# Designing a nanobody against an anti-sigma factor antagonist

The target is a bacterial anti-sigma factor antagonist: MQASILNEAGKAVIKLVGRFDFNTHREFRGSYEPLVSDTSVRSVVVDFSGVDYLDSSALGMLLMLRDKLGGANKEVALTGVRGNVKQVLDIANFGKLFQIS

The starting nanobody, numbered sequentially along its chain, is: EVQLVESGGRLVRTGGSLRLSCAASGFTFSNSLMGWFRQAPGKEREVVAAIDGLLGLTWHADFVKGRFTISRDNAKNTVYLQMNSLKPEDTAVYYCAAVDLASLGFGDVKRYWGQGTQVTVSS

Folding the sequences together gives this model.
Amino acid sequence: MQASILNEAGKAVIKLVGRFDFNTHREFRGSYEPLVSDTSVRSVVVDFSGVDYLDSSALGMLLMLRDKLGGANKEVALTGVRGNVKQVLDIANFGKLFQIS
Amino acid sequence: EVQLVESGGRLVRTGGSLRLSCAASGFTFSNSLMGWFRQAPGKEREVVAAIDGLLGLTWHADFVKGRFTISRDNAKNTVYLQMNSLKPEDTAVYYCAAVDLASLGFGDVKRYWGQGTQVTVSS
Repeated sequence: MQASILNEAGKAVIKLVGRFDFNTHREFRGSYEPLVSDTSVRSVVVDFSGVDYLDSSALGMLLMLRDKLGGANKEVALTGVRGNVKQVLDIANFGKLFQIS
Repeated sequence: EVQLVESGGRLVRTGGSLRLSCAASGFTFSNSLMGWFRQAPGKEREVVAAIDGLLGLTWHADFVKGRFTISRDNAKNTVYLQMNSLKPEDTAVYYCAAVDLASLGFGDVKRYWGQGTQVTVSS
């Protein structure tokens, strides 16, 4: 998996490409952890448009991200959610925890 | 056949502690997101806590942080919810849930529910 960050006007977008699974834990954490303390960032969007696979640890990593950013008073949303990724997030009821589009 | 069987719900006093268990069978437990939900009378079912299967990362809803702890034992295919400092607001039916991701190929992703266990917290 590759994770890249684009920050524009207080909105940081984390674009994920490839498999989002337990092997990508450190890379994913590294992409959002600096944003937790970045006072210029008010919202974070995780873009799934390049992701076509996730496992249970990916779901756990998203919950951790929400917890950390929410504790820093930052909005969190998921975008580019489609196909099997959308099915998984819908089944896990993540729409109650995230804005998903 | 998938089965999720909750146990441990009972009447406790405010400030008390209780541990719920959920025994799972019929799916690949180690690659499942396990969770506890609760539903109080007249309210929507809400997520309480979740734990992933491969890294063991945990999440807890804000309204239970510091009081409830989810854990899992993959050798026993069991997930637990340790509930401390219970309040009357915690009164609900508690449901174990599983999202089975072993079928993420192009098959169906499935969510499974237990039948629930009643927790009642009295003044």

All structures and binding outcomes here are computed predictions, not laboratory measurements.

## Mutant 1: N31→G

N31→G makes predicted binding no different, so the starting design remains the incumbent, the best so far. N31, in CDR1, hydrogen-bonds to target S56, and glycine bonds to the same serine through its backbone, which may explain why the side chain is dispensable. Binder D52 and G53 lose contact with target S56, and binder L54 with target D55, at no evident cost.

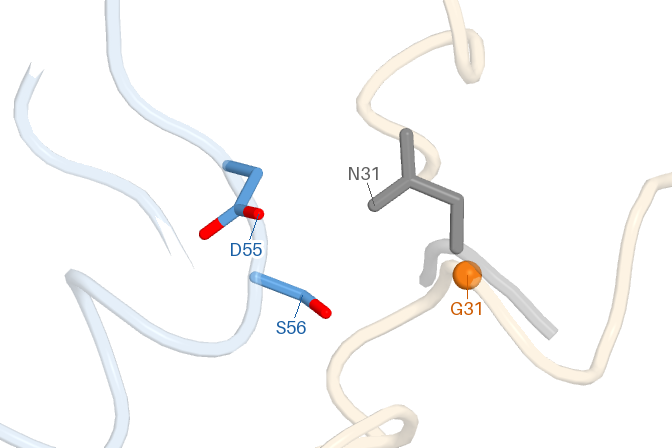
N31→G beside target D55 and S56, with the old side chain in gray, the new in orange and target residues in blue. The close-ups each come from a single predicted structure, whose polar contacts are dashed; the text follows the consensus of the predictions, so the two can differ.

## Mutant 2: L101→F

With L101→F, the binder is predicted to grip the target better, and this mutant becomes the incumbent. The CDR3 leucine lies against target D55, S56 and L59. Phenylalanine keeps these contacts and adds target L54 and V88, suggesting that the ring covers hydrophobic surface beyond leucine's reach.

Binder F106 also settles against target loop residues D52, Y53 and L54, which may contribute. The gain comes even though binder V99 leaves target I91, and binder D52 and G53 leave target S56.

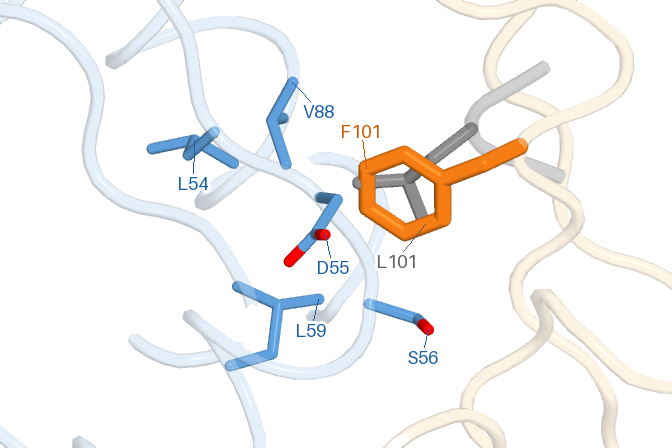
L101→F among target L54, D55, S56, L59 and V88.

## Mutant 3: L54→I

The predicted effect of L54→I is neutral, and the incumbent stays. Either isomer at this CDR2 position rests on target F22 and D55, so the site seems tolerant of the altered branching. Hydrogen bonds from binder D52 and the binder L55 backbone to target S57 disappear, as does the contact of binder L33 with target F94. A lost contact need not mean a worse design.

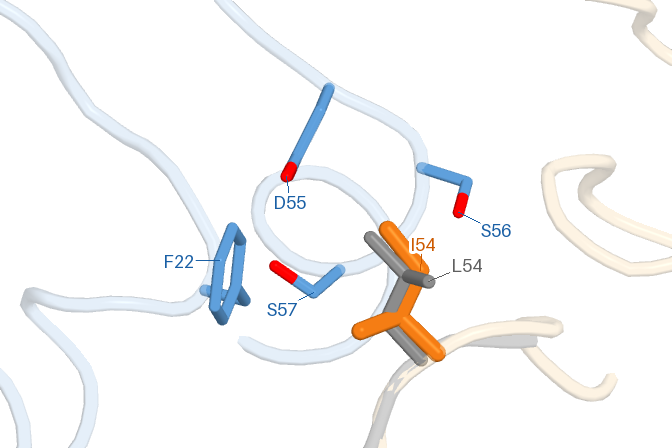
L54→I near target F22, D55, S56 and S57.

## Mutant 4: L33→F

For L33→F, the prediction is essentially unchanged affinity, so leucine is kept. This CDR1 residue touches target L59 and F94, and phenylalanine extends to target L63 as well. Both side chains suit the nonpolar patch, but the wider reach brings no evident benefit.

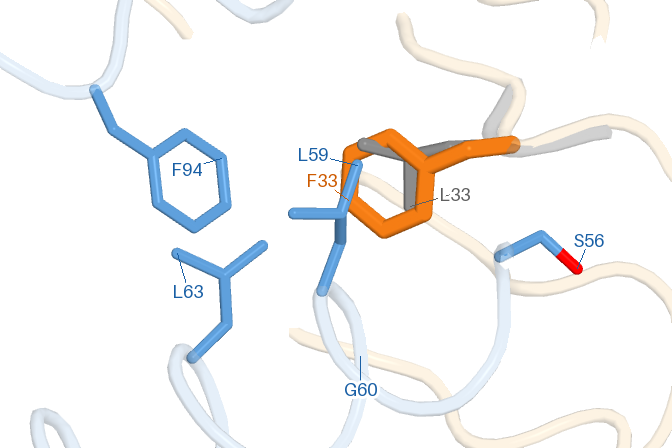
L33→F with target S56, L59, G60, L63 and F94.

## Mutant 5: T58→A

In the T58→A mutant, the modelled interaction is greatly strengthened, and the incumbent becomes L101→F + T58→A. The CDR2 threonine has no lasting contact with the target, and alanine only grazes target M64, so the benefit is probably indirect.

The neighboring binder W59 gives up target L97 and gains target M64 and D67, while binder N31 gains a hydrogen bond to the backbone of target S56. Removing the branched threonine may let CDR2 seat its tryptophan better against the target helix.

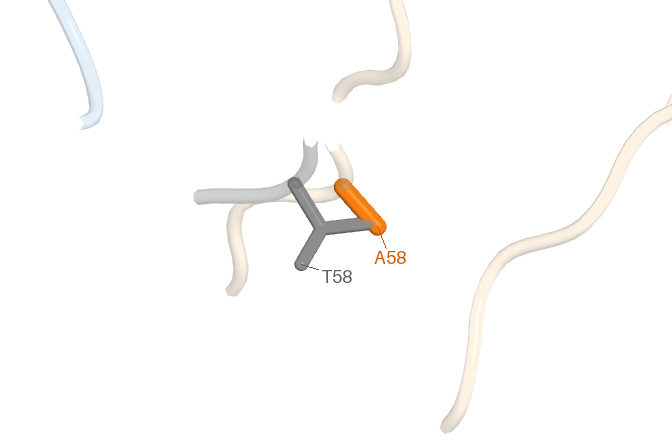
T58→A, with no target residue close enough to be drawn.

## Mutant 6: L57→I

After L57→I, the binder's predicted hold is much looser than the incumbent's. L57, in CDR2, spans target H25, G60, M61 and M64, whereas isoleucine misses H25. Binder W59 also loses target M64, and the hydrogen bonds from binder D52 and L55 to target S57 vanish. Since both isomers are hydrophobic, shape is the likely cause: branching next to the backbone may shift the loop.

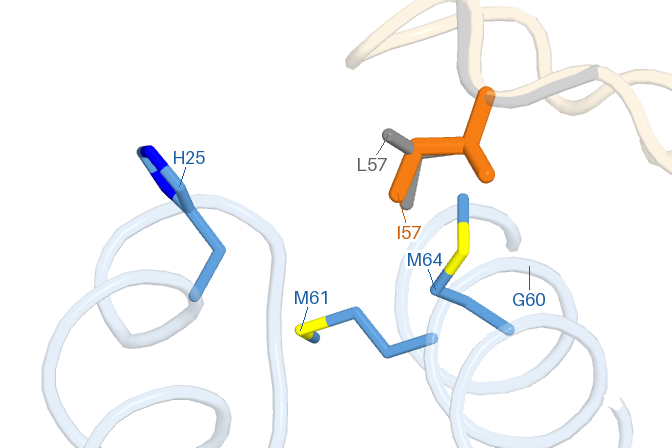
L57→I facing target H25, G60, M61 and M64.

## Mutant 7: L57→W

L57→W makes predicted binding far weaker, and leucine stays. Tryptophan retains target H25, M61 and M64 but loses G60. Binder L55 loses target M61 and its backbone bond to target S57, and binder N31 loses its bond to the target S56 backbone. A glycine leaves a shallow hollow on a helix, and the broad indole may fit around it less well than leucine does.

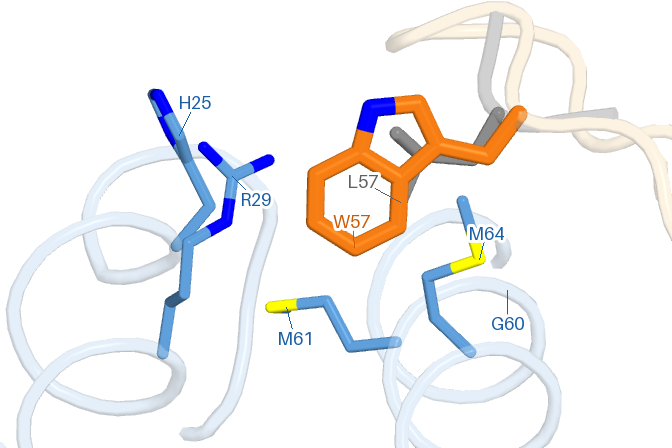
L57→W with target H25, R29, G60, M61 and M64.

## Mutant 8: D52→T

With D52→T, the binder is expected to grip far worse, and the replacement is dropped. Binder D52, in CDR2, touches and hydrogen-bonds to target S57 near the start of a helix, generally a favorable place for a negative charge. Threonine is neutral and branched, and may be unable to stand in. The mutant cannot be placed reliably on the target, however, so its contacts are unknown.

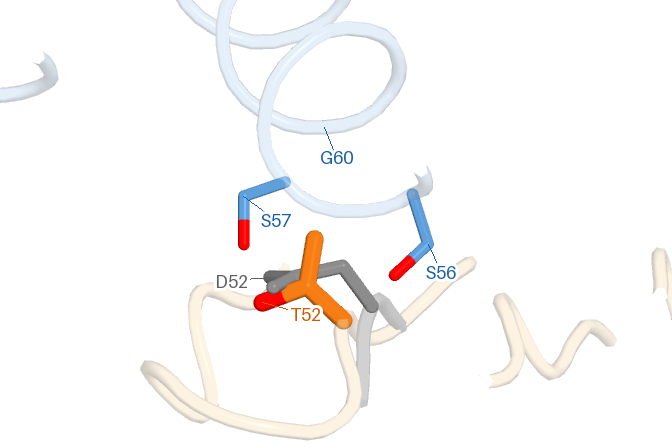
D52→T near target S56, S57 and G60.

## Mutant 9: G107→P

The predicted effect of G107→P is favorable, and it joins L101→F + T58→A in the incumbent. The CDR3 glycine offers only a backbone hydrogen bond to target Q87. Proline keeps that bond and lays its ring against target N84 and Q87, while binder D108 gains a hydrogen bond to Q87.

Proline also restricts the backbone, which may hold the loop in a suitable shape. These gains apparently outweigh the packing lost between binder F106 and target V85, and between binder R111 and target I91.

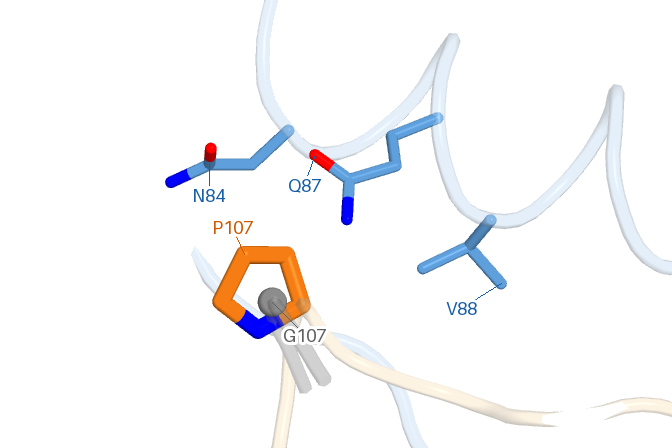
G107→P beside target N84, Q87 and V88.

## Mutant 10: L55→I

For L55→I, the computed outcome is about the same affinity, and the incumbent keeps leucine. Both residues at this CDR2 position contact target F22, H25, S57 and M61 and hydrogen-bond to S57 through the backbone. The swap that is costly at binder position 57 is tolerated here, so sensitivity to shape can differ within one loop.

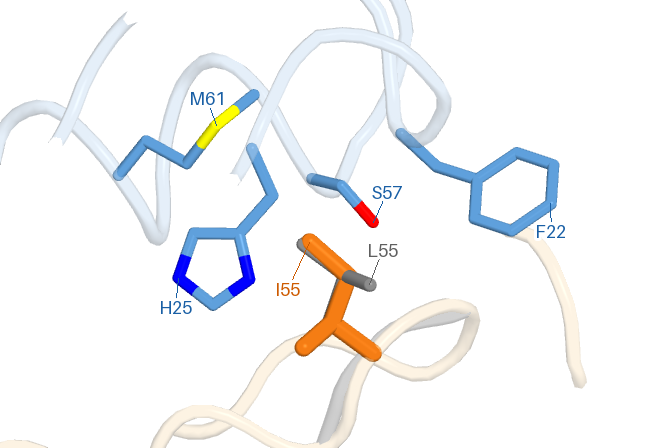
L55→I among target F22, H25, S57 and M61.

## Mutant 11: R111→Y

In the R111→Y mutant, the predicted interaction is greatly weakened, so arginine stays. R111, in CDR3, donates a hydrogen bond to the backbone of target I91, near a helix end. Tyrosine merely leans on I91. A long, flexible, positive side chain probably suits the exposed carbonyls there better than a stiff, neutral ring.

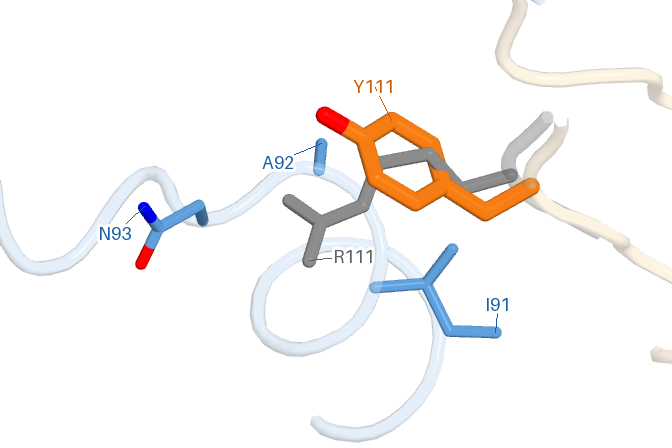
R111→Y next to target I91, A92 and N93.

## Mutant 12: L55→G

After L55→G, the expected hold is much looser, and the mutant is set aside. Glycine removes the side chain that covers target F22, H25, S57 and M61, and no dependable bound arrangement emerges. Lost hydrophobic burial and a floppier CDR2 are plausible causes, both consistent with the tolerance for isoleucine.

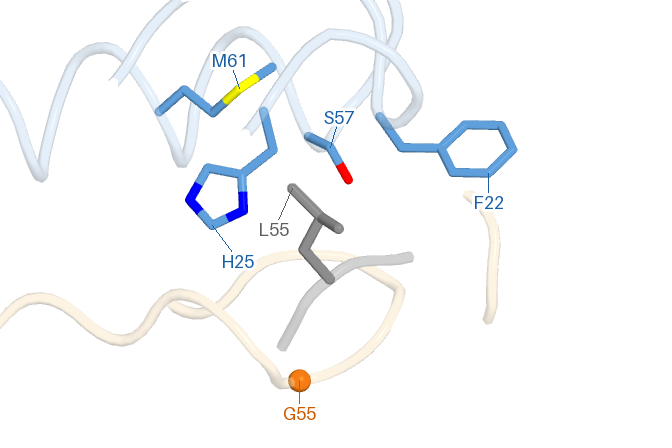
L55→G laid onto the incumbent's pose, with target F22, H25, S57 and M61.

## Mutant 13: V109→F

V109→F makes modelled binding far weaker and is not kept. Valine and phenylalanine both touch target V88 and I91 from CDR3, so the ring finds no new partner. Meanwhile binder F106 loses target L54, binder P107 loses its backbone bond to target Q87, and binder L33 loses target F94. The added bulk may push neighboring residues out of place.

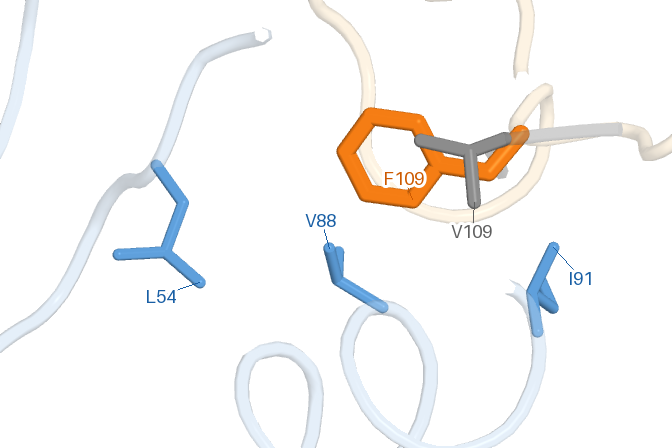
V109→F with target L54, V88 and I91.

## Mutant 14: F101→Y

With F101→Y, the predicted grip is far worse, and phenylalanine remains. Tyrosine meets the same target residues: L54, D55, S56, L59 and V88. Binder L33 loses target F94, binder L54 loses target D55, and binder L55 loses its backbone bond to target S57, but each of these losses also occurs in a neutral mutant. A likelier cause is the cost of fitting a polar hydroxyl into a snug, largely hydrophobic site.

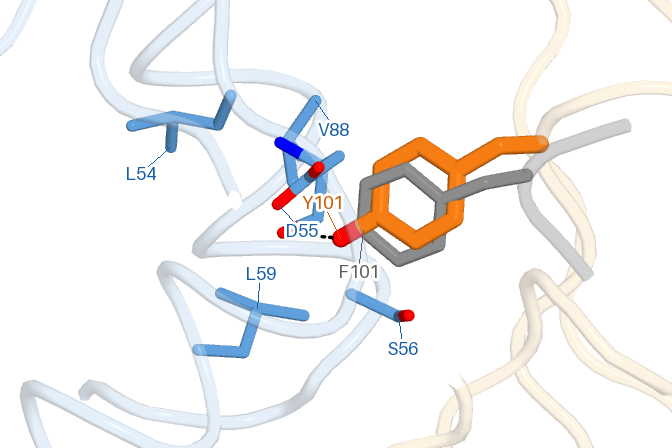
F101→Y among target L54, D55, S56, L59 and V88.

## Mutant 15: L54→P

The computed effect of L54→P is strongly detrimental, and the incumbent stands. Proline keeps leucine's contact with target F22 but not with target D55. Binder N31 switches to a backbone bond with target S56, and packing is lost between binder L33 and target F94 and between binder P107 and target Q87. Because isoleucine is tolerated here, proline's shorter reach or its constraint on the CDR2 backbone may be responsible.

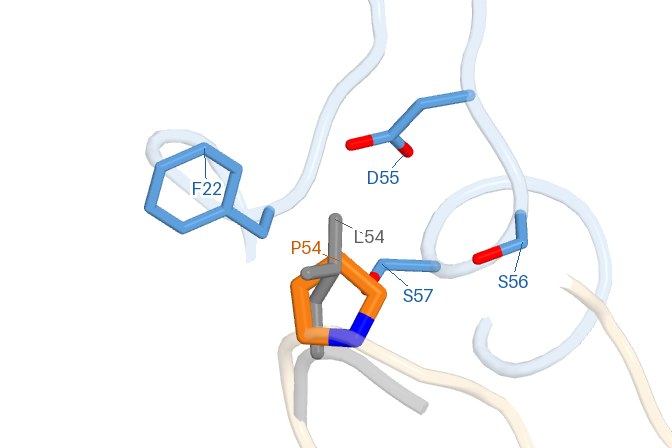
L54→P near target F22, D55, S56 and S57.

## Mutant 16: V99→H

For V99→H, the prediction is a loss of affinity, so valine is retained. Both residues contact target A92 from CDR3, but in the mutant binder L33 parts from target F94 and binder L57 from target G60. The larger, more polar histidine may sit poorly on this nonpolar spot and disturb packing farther away.

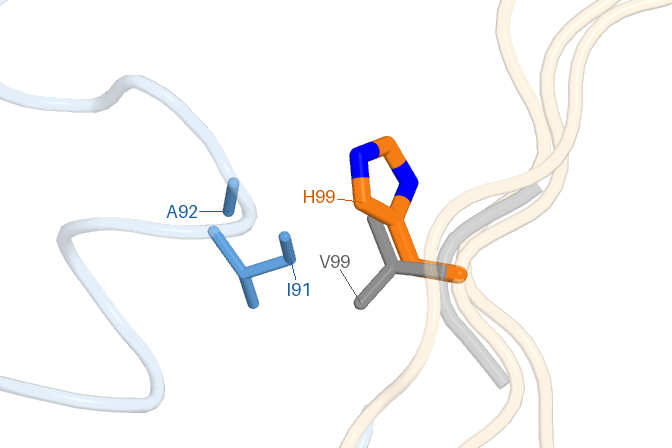
V99→H beside target I91 and A92.

## Mutant 17: A50→G

In the A50→G mutant, the modelled interaction is much weaker, and alanine stays. The CDR2 methyl group only brushes target L63, and glycine makes no persistent contact. Yet binder W59 slips from target M64 back to L97, partly reversing the shift seen with T58→A. Binder L57 also loses target H25, and binder P107 its backbone bond to target Q87.

Renewed packing of binder F106 on target V85 and binder R111 on target I91 does not compensate. Alanine may serve mainly to support the shape of CDR2.

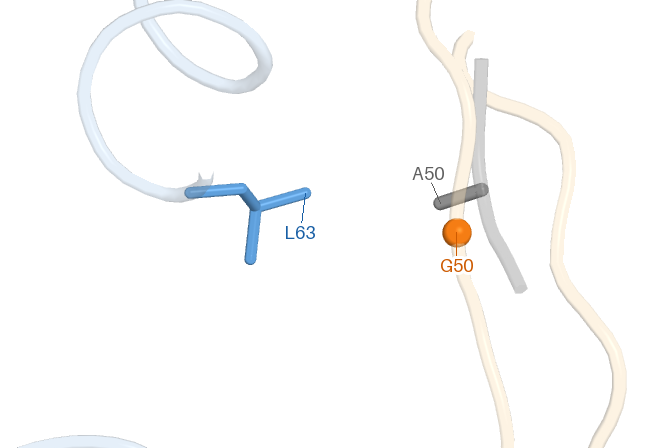
A50→G near target L63.

## Mutant 18: D52→L

After D52→L, the predicted hold is much looser, and aspartate is kept. Leucine is roughly aspartate's shape, but its side chain cannot hydrogen-bond to target S57. As with threonine, the complex is too uncertain for contacts to be read. Together, these mutants suggest that the carboxylate itself matters.

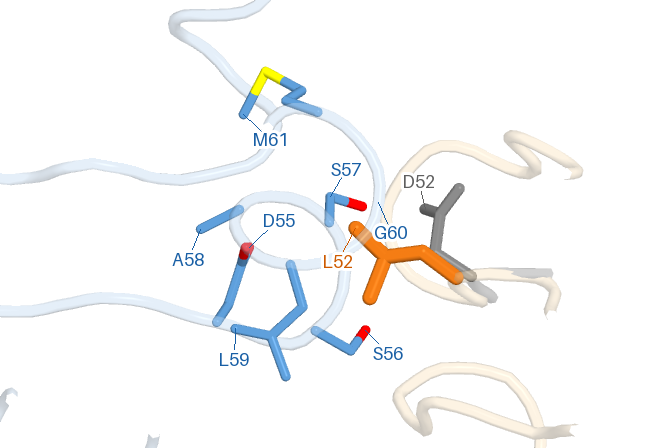
D52→L laid onto the incumbent's pose, with target residues D55 through M61.

## Mutant 19: R111→K

R111→K leaves predicted binding about the same, and the incumbent is unchanged. Lysine rests on target I91 without arginine's hydrogen bond to the backbone. Tyrosine does likewise and fares far worse, so the contacts do not explain the difference. Positive charge or flexibility, which lysine and arginine share, probably matters more than that bond.

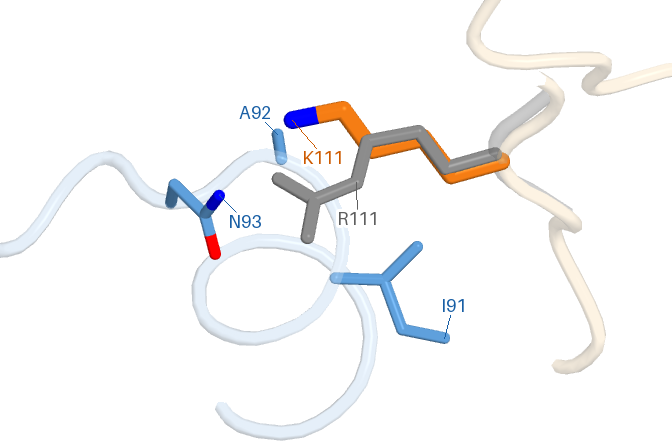
R111→K next to target I91, A92 and N93.

## The final design: T58→A + L101→F + G107→P

The best design overall has a confidently modelled interface and is predicted to bind far better than the starting nanobody.

Its sequence is: EVQLVESGGRLVRTGGSLRLSCAASGFTFSNSLMGWFRQAPGKEREVVAAIDGLLGLAWHADFVKGRFTISRDNAKNTVYLQMNSLKPEDTAVYYCAAVDFASLGFPDVKRYWGQGTQVTVSS

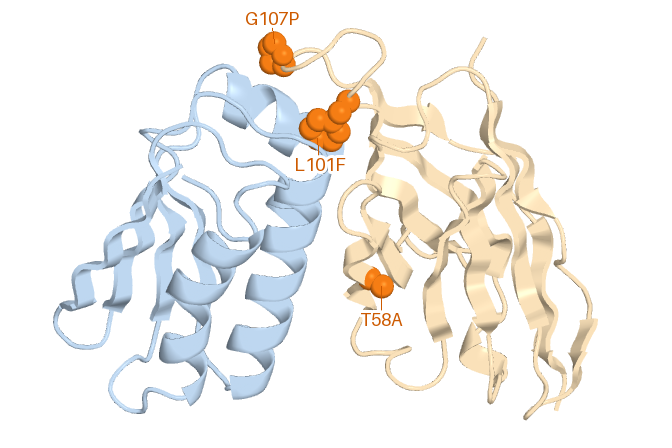
The whole final complex, with the target in pale blue, the binder in pale orange and the side chains of T58→A + L101→F + G107→P as orange spheres.

## What this target wants from a binder

Around target F22, H25 and the helix from S56 to D67, the predictions favor a closely fitted, largely hydrophobic CDR2. Binder positions 54 and 55 accept leucine or isoleucine, while 57 prefers leucine to isoleucine or tryptophan. Position 52 favors aspartate facing target S57. Alanine is preferred at binder positions 50 and 58, possibly because it helps W59 lie against target M64. CDR1 appears more permissive, accepting glycine at 31 and phenylalanine at 33.

In CDR3, the predictions favor phenylalanine at 101, bridging target L54, L59 and V88, and proline at 107 against target N84 and Q87. Binder F106 also packs broadly, though no replacement tests it. Compact valines suit binder positions 99 and 109, and a flexible, positive side chain suits 111.

On the binder, the predictions argue against tyrosine at 101 or 111, bulky rings at 99 or 109, proline at 54, glycine at 50 or 55, and threonine or leucine at 52. They reward added bulk or rigidity only where it appears to fit the local surface.